# Substitutions in an antibody Fv against a Bacillaceae PH domain-containing protein

The binder covered a surface of strands and loops on its target, a PH domain-containing protein from Bacillaceae. An acidic strand with exposed backbone ran through the site, flanked by hydrophobic side chains and several basic residues. CDR-H3 lay along that strand, while VL faced nearby lysines and an arginine.

Target sequence: MQVTTQQIKQMLKEDEQLLATRRCSLLTYIFTFTPRPGVLAATTERLMFVGDYLIQPGELVETYDYTTIQKFRLKRGLFYPRFSLKVKGDQVQFKYLSDSQPQAFIELVNAQRKHVR

Starting Fv: VH: EVQLVESGGGVVQPGRSLRLSCAASGFIFGDFAMHWVRQAPGKGLEWVAVIWFNGNKKYYADSVKGRFTISRDNSKSTLYLQMNNLRAEDTAVYYCARPLHIVVTPHRAINTPLGYWGQGTLVTVSS VL: QSVLTQPPSVSAAPGQKVTISCSGSSSNIGSNDVSWYQQLPGTAPKLLIYDDSVRPSGIPDRFSGSKSGTSATLGITGLQTGDEADYYCGTGDDSSDTAVFGGGTKLTVL

Predicted starting complex, target first:
């Protein structure tokens, strides 16, 4: 079942606001065999990935505080287009939909990273 | 309903070995990183180890590194802790714990809220 | 010798409010989300707060959490005798690639 925007909002801290979402698939750089579909959400505090679910929402949840993100950019070339995230030395990649305005999402997240100093 | 049941605790002499098991049910075991946490009698919680969902990454507290091995058998929904060269300071209740969430990055597997805990199994290391 | 420092005990009367502090460093609380655990006498720990301030389903809103810099705080209002327990903060430590807990705080409701 696909995770909804309302379900993501219920996972946020009291004063945390949801700013934008992009449907994508989480790819671990170690295990790319089975991509995990879900939503990449930018909030006022963090970037979140919330996976689609079988029984109940909120099983797959990864969070990345903006202060710990080292890079967040688009990658193209020989592989499928993806968001590329470097956080605490970990490499995380998300396969995005081609018509999802990925550059606007990158710019929004990087603007938030500047604000949370 | 998520259930975690530890077993294999007992009284052993210093220098001996013991293997703990944690039987899991009520969730897809192979999707989750798994943790061991211990608590010496009358003391606080001490994190022991974590293993990734597929077993490919393992992290240990310094106090047990080189002596303890965390492992899992996803086909049996079972988590293990092999404890070698046991010392008196290893005397504790050992808890099996599952994160609240499925996580797939190394730092998230280490720093994750532990949403579900077993009842614990007591290991006593004494002469 | 806990990486995270908590007061050893706190107490208050039923109906009152109490706070429990958790002090760490930039490599743990300063860089990682904080969780809080309740351990009732003779039982396993139970997750009370995660992501600094978020309550899991079934945790009443009289439990609250916050974080500032390298310190975290658990707040409990409307104290009940059933809140008598040990409380632990927990988080990751980036410098050692480990999870860490505070030493625990015994709450007494008098």
């Amino acid at each position: 079942m696909q995770v909804t925007t309302q379900q993501i909002k219920q996972m946020l801290k009291e004063d945390e606001q949801l700013l934008a979402t992009r449907r994508c698939s989480l790819l671990t750089y170690i295990f790319t065999f089975t991509p995990r579909p879900g939503v990449l959400a930018a909030t006022t505090e963090r970037l979140m990935f919330v996976g689609d679910y079988l029984i109940q929402p909120g099983e797959l949840v990864e969070t990345y505080d903006y202060t710990t993100i080292q890079k967040f950019r688009l990658k193209r070339g020989l592989f499928y287009p993806r968001f590329s995230l470097k956080v605490k030395g970990d490499q995380v990649q998300f396969k995005y939909l081609s018509d999802s305005q990925p550059q606007a999402f990158i710019e929004l997240v990087n603007a938030q990273r500047k604000h949370v100093r | 309903e998520v259930q975690l049941v530890e077993s294999g605790g007992g009284v052993v002499q210093p220098g001996r070995s013991l293997r703990l098991s944690c039987a899991a049910s009520g969730f897809i075991f192979g999707d989750f990183a798994m943790h061991w946490v211990r608590q010496a009698p009358g003391k606080g919680l001490e994190w022991v180890a974590v293993i990734w969902f597929n077993g490919n990454k393992k992290y240990y507290a310094d106090s047990v590194k080189g002596r303890f091995t965390i492992s899992r058998d996803n086909s049996k929904s079972t988590l293990y802790l092999q404890m070698n060269n046991l010392r008196a300071e290893d005397t504790a209740v050992y808890y099996c714990a599952r994160p609240l969430h499925i996580v797939v990055t190394p730092h998230r597997a280490i720093n994750t809220p532990l949403g579900y805990w077993g009842q614990g199994t007591l290991v006593t290391v004494s002469s | 010798q806990s990486v995270l420092t908590q007061p050893p005990s706190v107490s208050a009367a039923p109906g009152q409010k109490v706070t429990i502090s958790c002090s760490g460093s930039s490599s743990n609380i300063g860089s990682n989300d904080v969780s809080w655990y309740q351990q009732l006498p003779g039982t396993a720990p139970k997750l009370l707060i995660y992501d600094d301030s978020v309550r899991p389903s079934g945790i009443p809103d009289r439990f609250s959490g916050s974080k500032s810099g390298t310190s975290a705080t658990l707040g409990i209002t409307g104290l009940q005798t059933g809140d008598e327990a040990d409380y632990y903060c927990g988080t990751g430590d980036d410098s050692s690639d480990t999870a860490v807990f505070g030493g625990g705080t015994k709450l007494t409701v008098l």

All structures and outcomes here were predicted by computation, and none was verified by measurement. Numbering runs sequentially along each chain and follows no antibody scheme. Binder residues carry a VH or VL label, and unlabelled residues belong to the target.

## 1. VH T105S

With VH T105S, the binder was predicted to bind less tightly than the starting design. This CDR-H3 threonine had hydrogen-bonded to E62 and rested against D90 and V92, whereas serine only grazed I30 and E62. Since serine retains the hydroxyl, the missing methyl group probably supplied packing and held the residue in position. The starting Fv remained the working design.

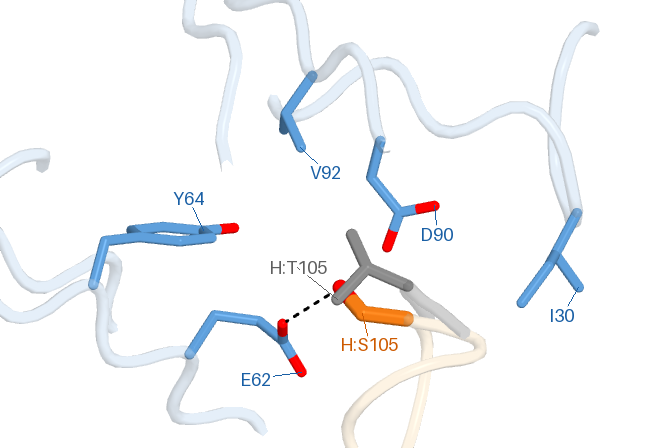
VH T105S is shown near E62, D90 and V92, with the old side chain gray, the new one orange and target residues blue. Here and below, any dashes link polar atoms that lie close in one sampled model; the discussion ignores those that don't recur across predictions.

## 2. VH F53W + VL D52N

VH F53W + VL D52N was evaluated for its effect on binding, and the prediction was unfavorable. In CDR-H2, tryptophan met F31 as phenylalanine had. In CDR-L2, neutral asparagine gave up the aspartate's salt bridge to K13. The lost charge is a plausible cause, though the substitutions were not tested separately. Neither was kept.

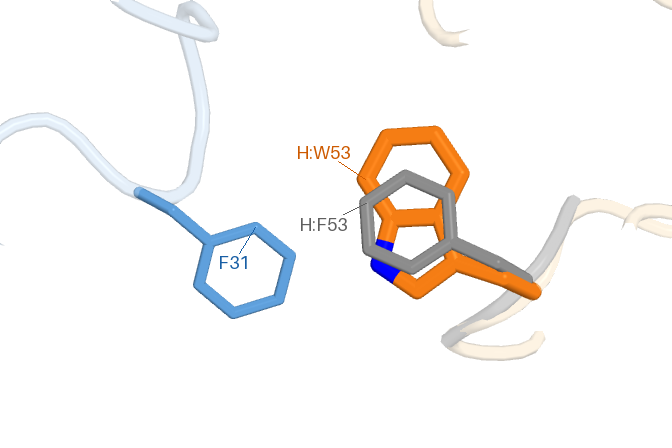
VH F53W is shown beside target F31.

## 3. VH V104Y

Next to the working design, the VH V104Y variant was predicted to bind better. Valine in this CDR-H3 position had touched T28 and made a backbone hydrogen bond to E62. Tyrosine preserved those contacts, extended across L26, R36 and L60, and hydrogen-bonded to R36. Its broad ring apparently covered a patch beyond valine's reach. The substitution entered the working design.

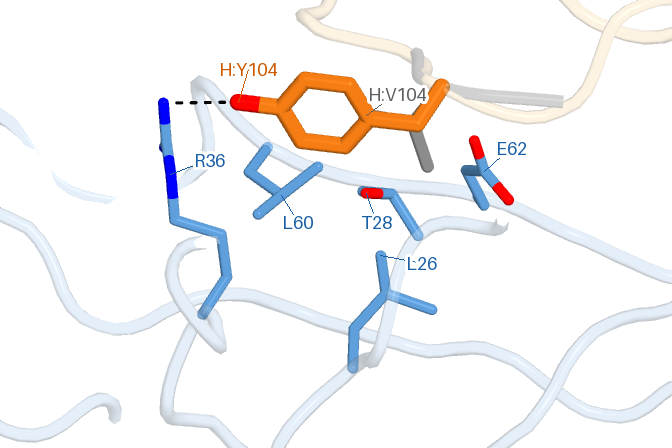
VH V104Y is shown with target L26, T28, R36, L60 and E62.

## 4. VH L100G + VL D52P

Compared with the working design, VH L100G + VL D52P ranked far lower for predicted binding. Glycine removed a marginal CDR-H3 contact with E59. Proline in CDR-L2 lost the salt bridge to K13, while VL D51 lost its bridge to R46 and VL V54 its contact with K13. Glycine may have loosened one loop, or proline distorted the other. Both were discarded.

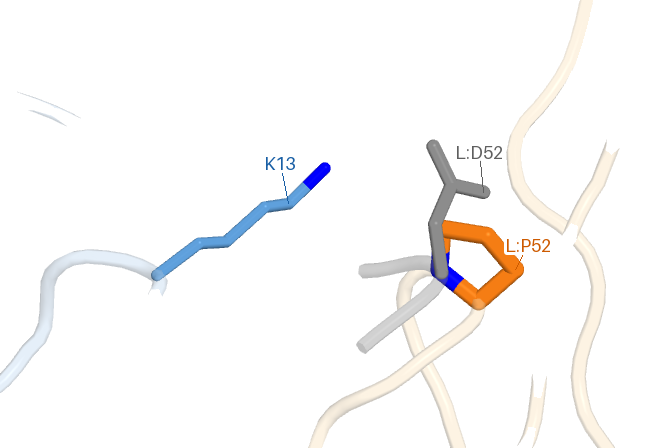
VL D52P is shown beside target K13.

## 5. VH H101R

With VH H101R, modelled binding was much weaker. Histidine in CDR-H3 had lain against E59 and V61, but arginine retained only V61. The neighbouring VH I102 also lost its backbone hydrogen bond to V61. Although a positive charge might seem suited to an acidic strand, the long side chain probably disturbed the backbone pairing. Histidine stayed.

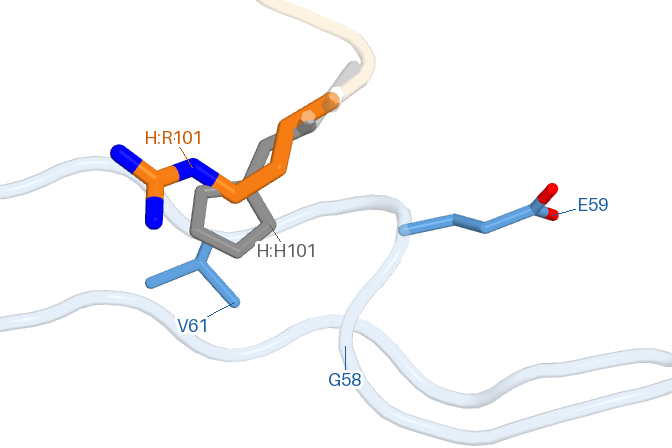
VH H101R is shown with target G58, E59 and V61.

## 6. VH H107R

The computed effect of VH H107R on binding was strongly unfavorable. This CDR-H3 histidine had nestled against V87 and K88 while hydrogen-bonding to D90. Arginine formed a salt bridge with D90 but gave up that packing, suggesting that the compact ring's fit mattered more than an added charge pair. The substitution was dropped.

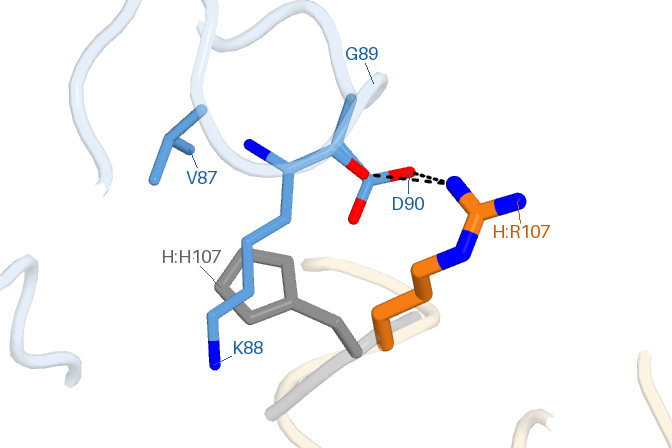
VH H107R is shown with target V87, K88, G89 and D90.

## 7. VH Y104Q

Next to the working design, the VH Y104Q variant was expected to bind far worse. Glutamine hydrogen-bonded to T28 and touched F31 and E62, but abandoned L26, R36 and L60. Backbone hydrogen bonds from VH I102 to V61 and VH T105 to E62 also disappeared. The ring may therefore have steadied the surrounding loop as well as covering its own patch. Tyrosine was retained.

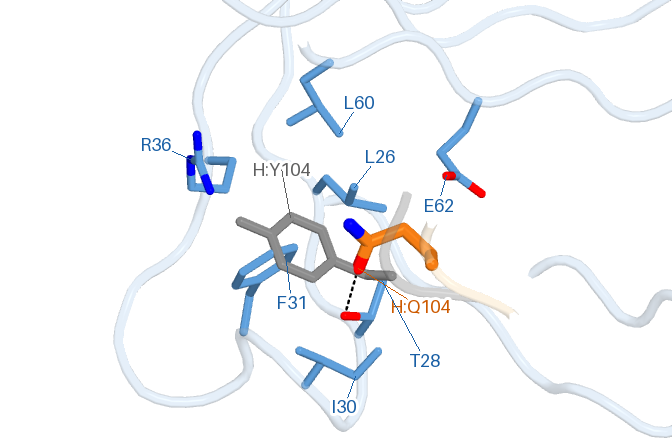
VH Y104Q is shown among target L26, T28, F31, R36, L60 and E62.

## 8. VH K57R + VH Y104F

Against the working design, VH K57R + VH Y104F ranked about equally for predicted binding. Neither lysine nor arginine at the CDR-H2 position made lasting contact with the target. Phenylalanine reproduced tyrosine's packing on L26, T28, R36 and L60 without the hydrogen bond to R36, which suggests that the ring mattered more than its hydroxyl. The working design was unchanged.

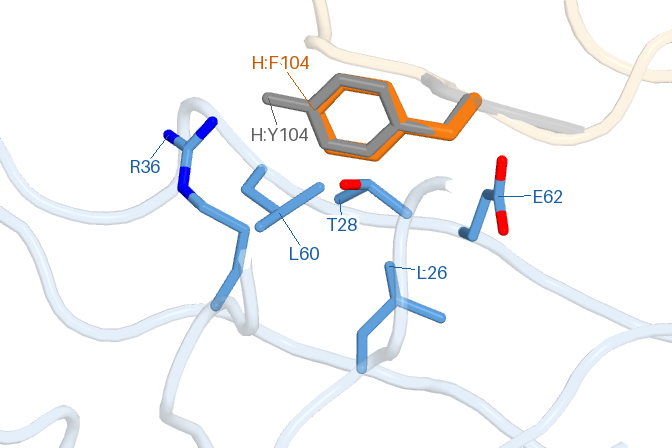
VH Y104F is shown with target L26, T28, R36, L60 and E62.

## 9. VH L100V + VL D94I

With VH L100V + VL D94I, the binder was predicted to bind much less tightly. Valine in CDR-H3, like leucine, only skimmed the target. In CDR-L3, isoleucine still touched K88 and made a backbone hydrogen bond to it, but the salt bridge was gone, as were the hydrogen bonds from VL S31 and VL N32 to that lysine. Disruption of this polar cluster is a likely explanation, although valine may have contributed. Neither was kept.

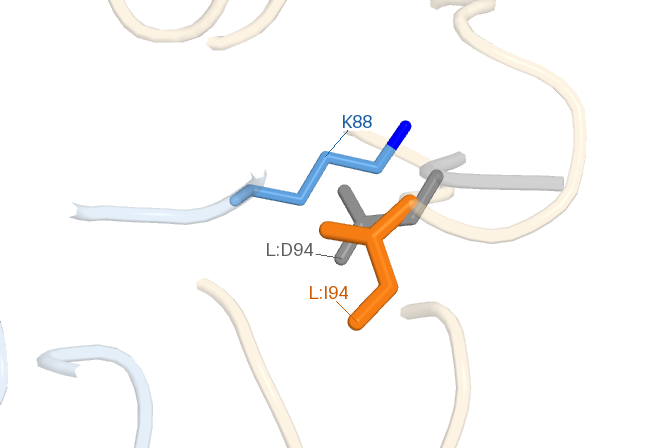
VL D94I is shown beside target K88.

## 10. VH I102A + VH Y104R

VH I102A + VH Y104R was assessed for binding, and the prediction was strongly unfavorable. Alanine preserved CDR-H3's backbone pairing with E59 and V61 but no longer packed against E59. Arginine lost the ring's contacts with T28 and L60 and brought a positive charge close to R36. Reduced packing and repulsion could both have contributed, and the pair was rejected.

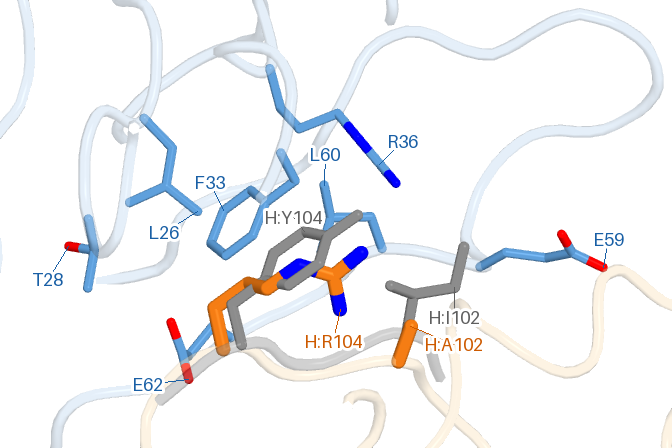
VH I102A + VH Y104R is shown with target L26, T28, R36, E59, L60 and E62.

## 11. VH F32M + VH H107L

Relative to the working design, the VH F32M + VH H107L variant was predicted to bind far worse. The CDR-H1 phenylalanine had made no consistent contact, whereas the CDR-H3 histidine had engaged V87, K88 and D90. Leucine cannot form histidine's side-chain hydrogen bond, but the variant could not be placed reliably on the target, so its contacts offered no explanation. It was set aside.

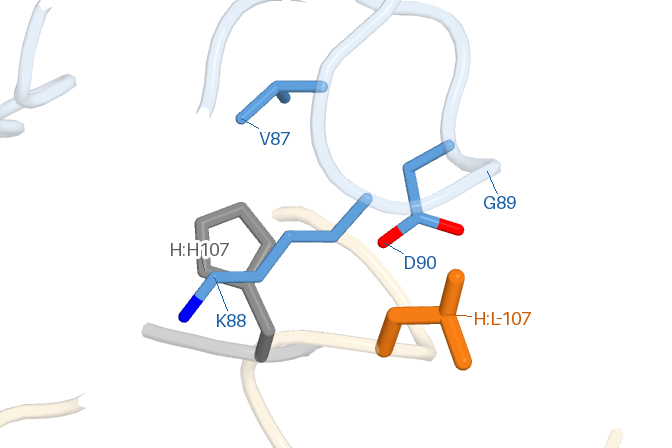
VH H107L is shown with target V87, K88, G89 and D90.

## 12. VL V54Q + VL D94Y

Benchmarked against the working design, VL V54Q + VL D94Y ranked far lower for computed binding. Glutamine in CDR-L2 traded valine's contact with K13 for a hydrogen bond to the L12 backbone. Tyrosine leaned on K88 without a salt bridge, and VL S31 lost its hydrogen bond there. Removing the charge beside K88 was again a possible cause, though not an isolated one. Neither substitution was carried forward.

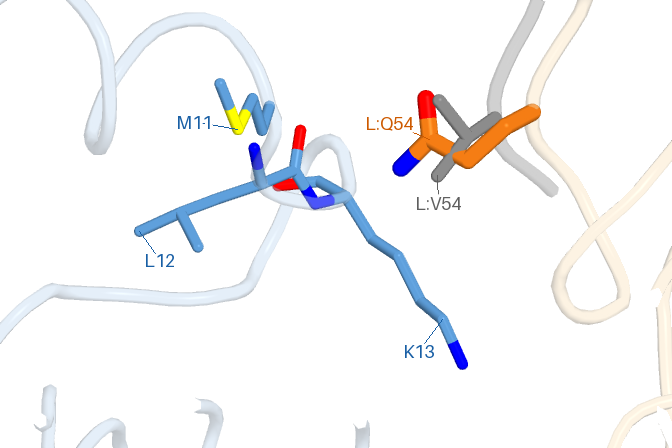
VL V54Q is shown with target M11, L12 and K13.

## 13. VH P106V + VL D94N

With VH P106V + VL D94N, the binder was expected to bind less tightly. Valine in CDR-H3 replaced proline's packing against D90 with a backbone hydrogen bond, while nearby loop residues lost contacts with V61, R36 and V92. Asparagine, though similar to aspartate in size, scarcely reached K88. Either a looser loop or the missing salt bridge could account for the result. Both original residues stayed.

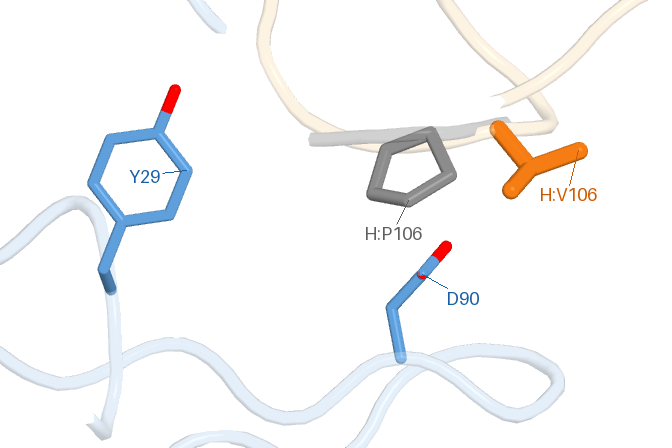
VH P106V is shown with target Y29 and D90.

## 14. VH D31W + VH R108L

The predicted effect of VH D31W + VH R108L on binding was favorable. The CDR-H1 aspartate, salt-bridged to R36 at the start, only brushed it in the working design, and tryptophan found a hydrophobic partner in L54. In CDR-H3, arginine had hovered near E62 and T63, whereas leucine settled against E62 and Y64. VH W52 also gained contact with Y29. Exchanging poorly engaged charges for packing probably helped, though each substitution's share is unknown. Both joined the working design.

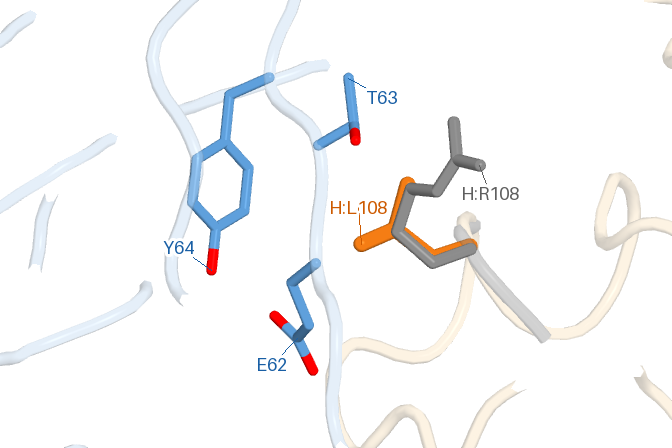
VH R108L is shown with target E62, T63 and Y64.

## 15. VH I102Y + VH V103Y

Next to the updated working design, the VH I102Y + VH V103Y variant was predicted to bind better. VH Y102 kept the backbone pairing with E59 and V61 and the packing against E59 and L60, while VH Y103 still met E62. VH H101 gained contact with G58, VH H107 shifted its packing from D90 to V87 and K88, and VH L108 lost Y64. The larger rings may have covered the strand more fully, but the contacts did not clearly explain the gain. Both were kept.

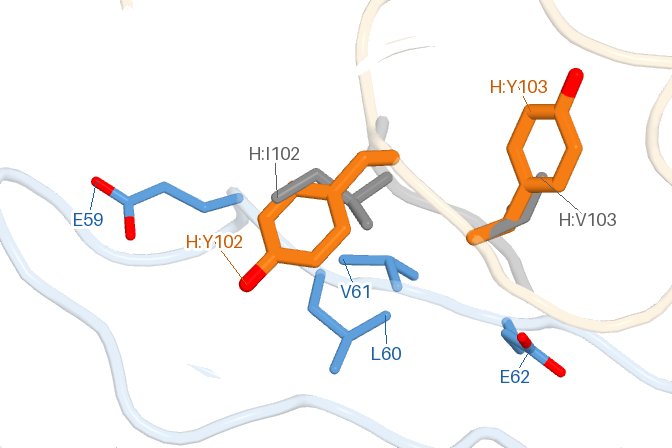
VH I102Y + VH V103Y is shown along target E59, L60, V61 and E62.

## The final design and what the target asks of a binder

The best design carried VH D31W + VH I102Y + VH V103Y + VH V104Y + VH R108L, with VL unchanged. It was predicted to bind far better than the starting Fv, and its interface was modelled with confidence.

Final Fv: VH: EVQLVESGGGVVQPGRSLRLSCAASGFIFGWFAMHWVRQAPGKGLEWVAVIWFNGNKKYYADSVKGRFTISRDNSKSTLYLQMNNLRAEDTAVYYCARPLHYYYTPHLAINTPLGYWGQGTLVTVSS VL: QSVLTQPPSVSAAPGQKVTISCSGSSSNIGSNDVSWYQQLPGTAPKLLIYDDSVRPSGIPDRFSGSKSGTSATLGITGLQTGDEADYYCGTGDDSSDTAVFGGGTKLTVL

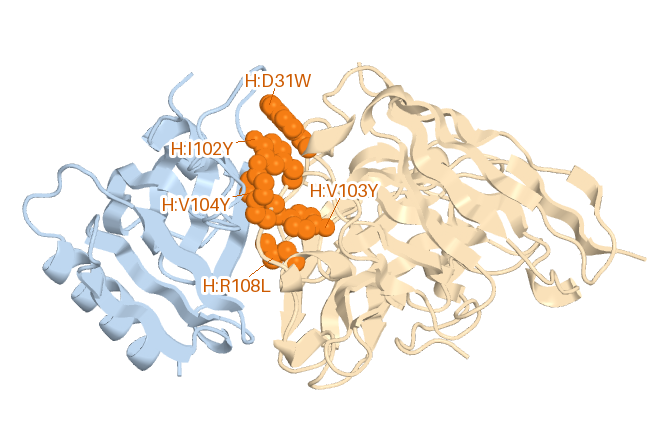
The final complex is shown with the target pale blue, the binder pale orange and side chains that differ from the start as orange spheres.

The predictions favor a CDR-H3 that pairs its backbone with E59 and V61 through VH position 102 and places an aromatic ring, tyrosine or phenylalanine, at VH position 104 beside T28, R36 and L60. They also favor keeping VH H101 against V61, VH T105 against E62 and V92, and VH H107 against V87, K88 and D90. Tyrosines at VH positions 102 and 103 are supported as a pair, as are VH W31 and VH L108.

In VL, the predictions favor acidic partners for the target's basic residues: VL D51 for R46, VL D52 for K13 and VL D94 for K88. Every variant that replaced either of the last two fared worse, though each also carried another substitution.

The changes to avoid are arginine at VH positions 101 and 107, serine at VH position 105, and flexible polar or positive side chains at VH position 104. Overall, the predictions favor adding packing where a side chain is small or loosely engaged, while preserving the backbone pairing and the VL salt bridges.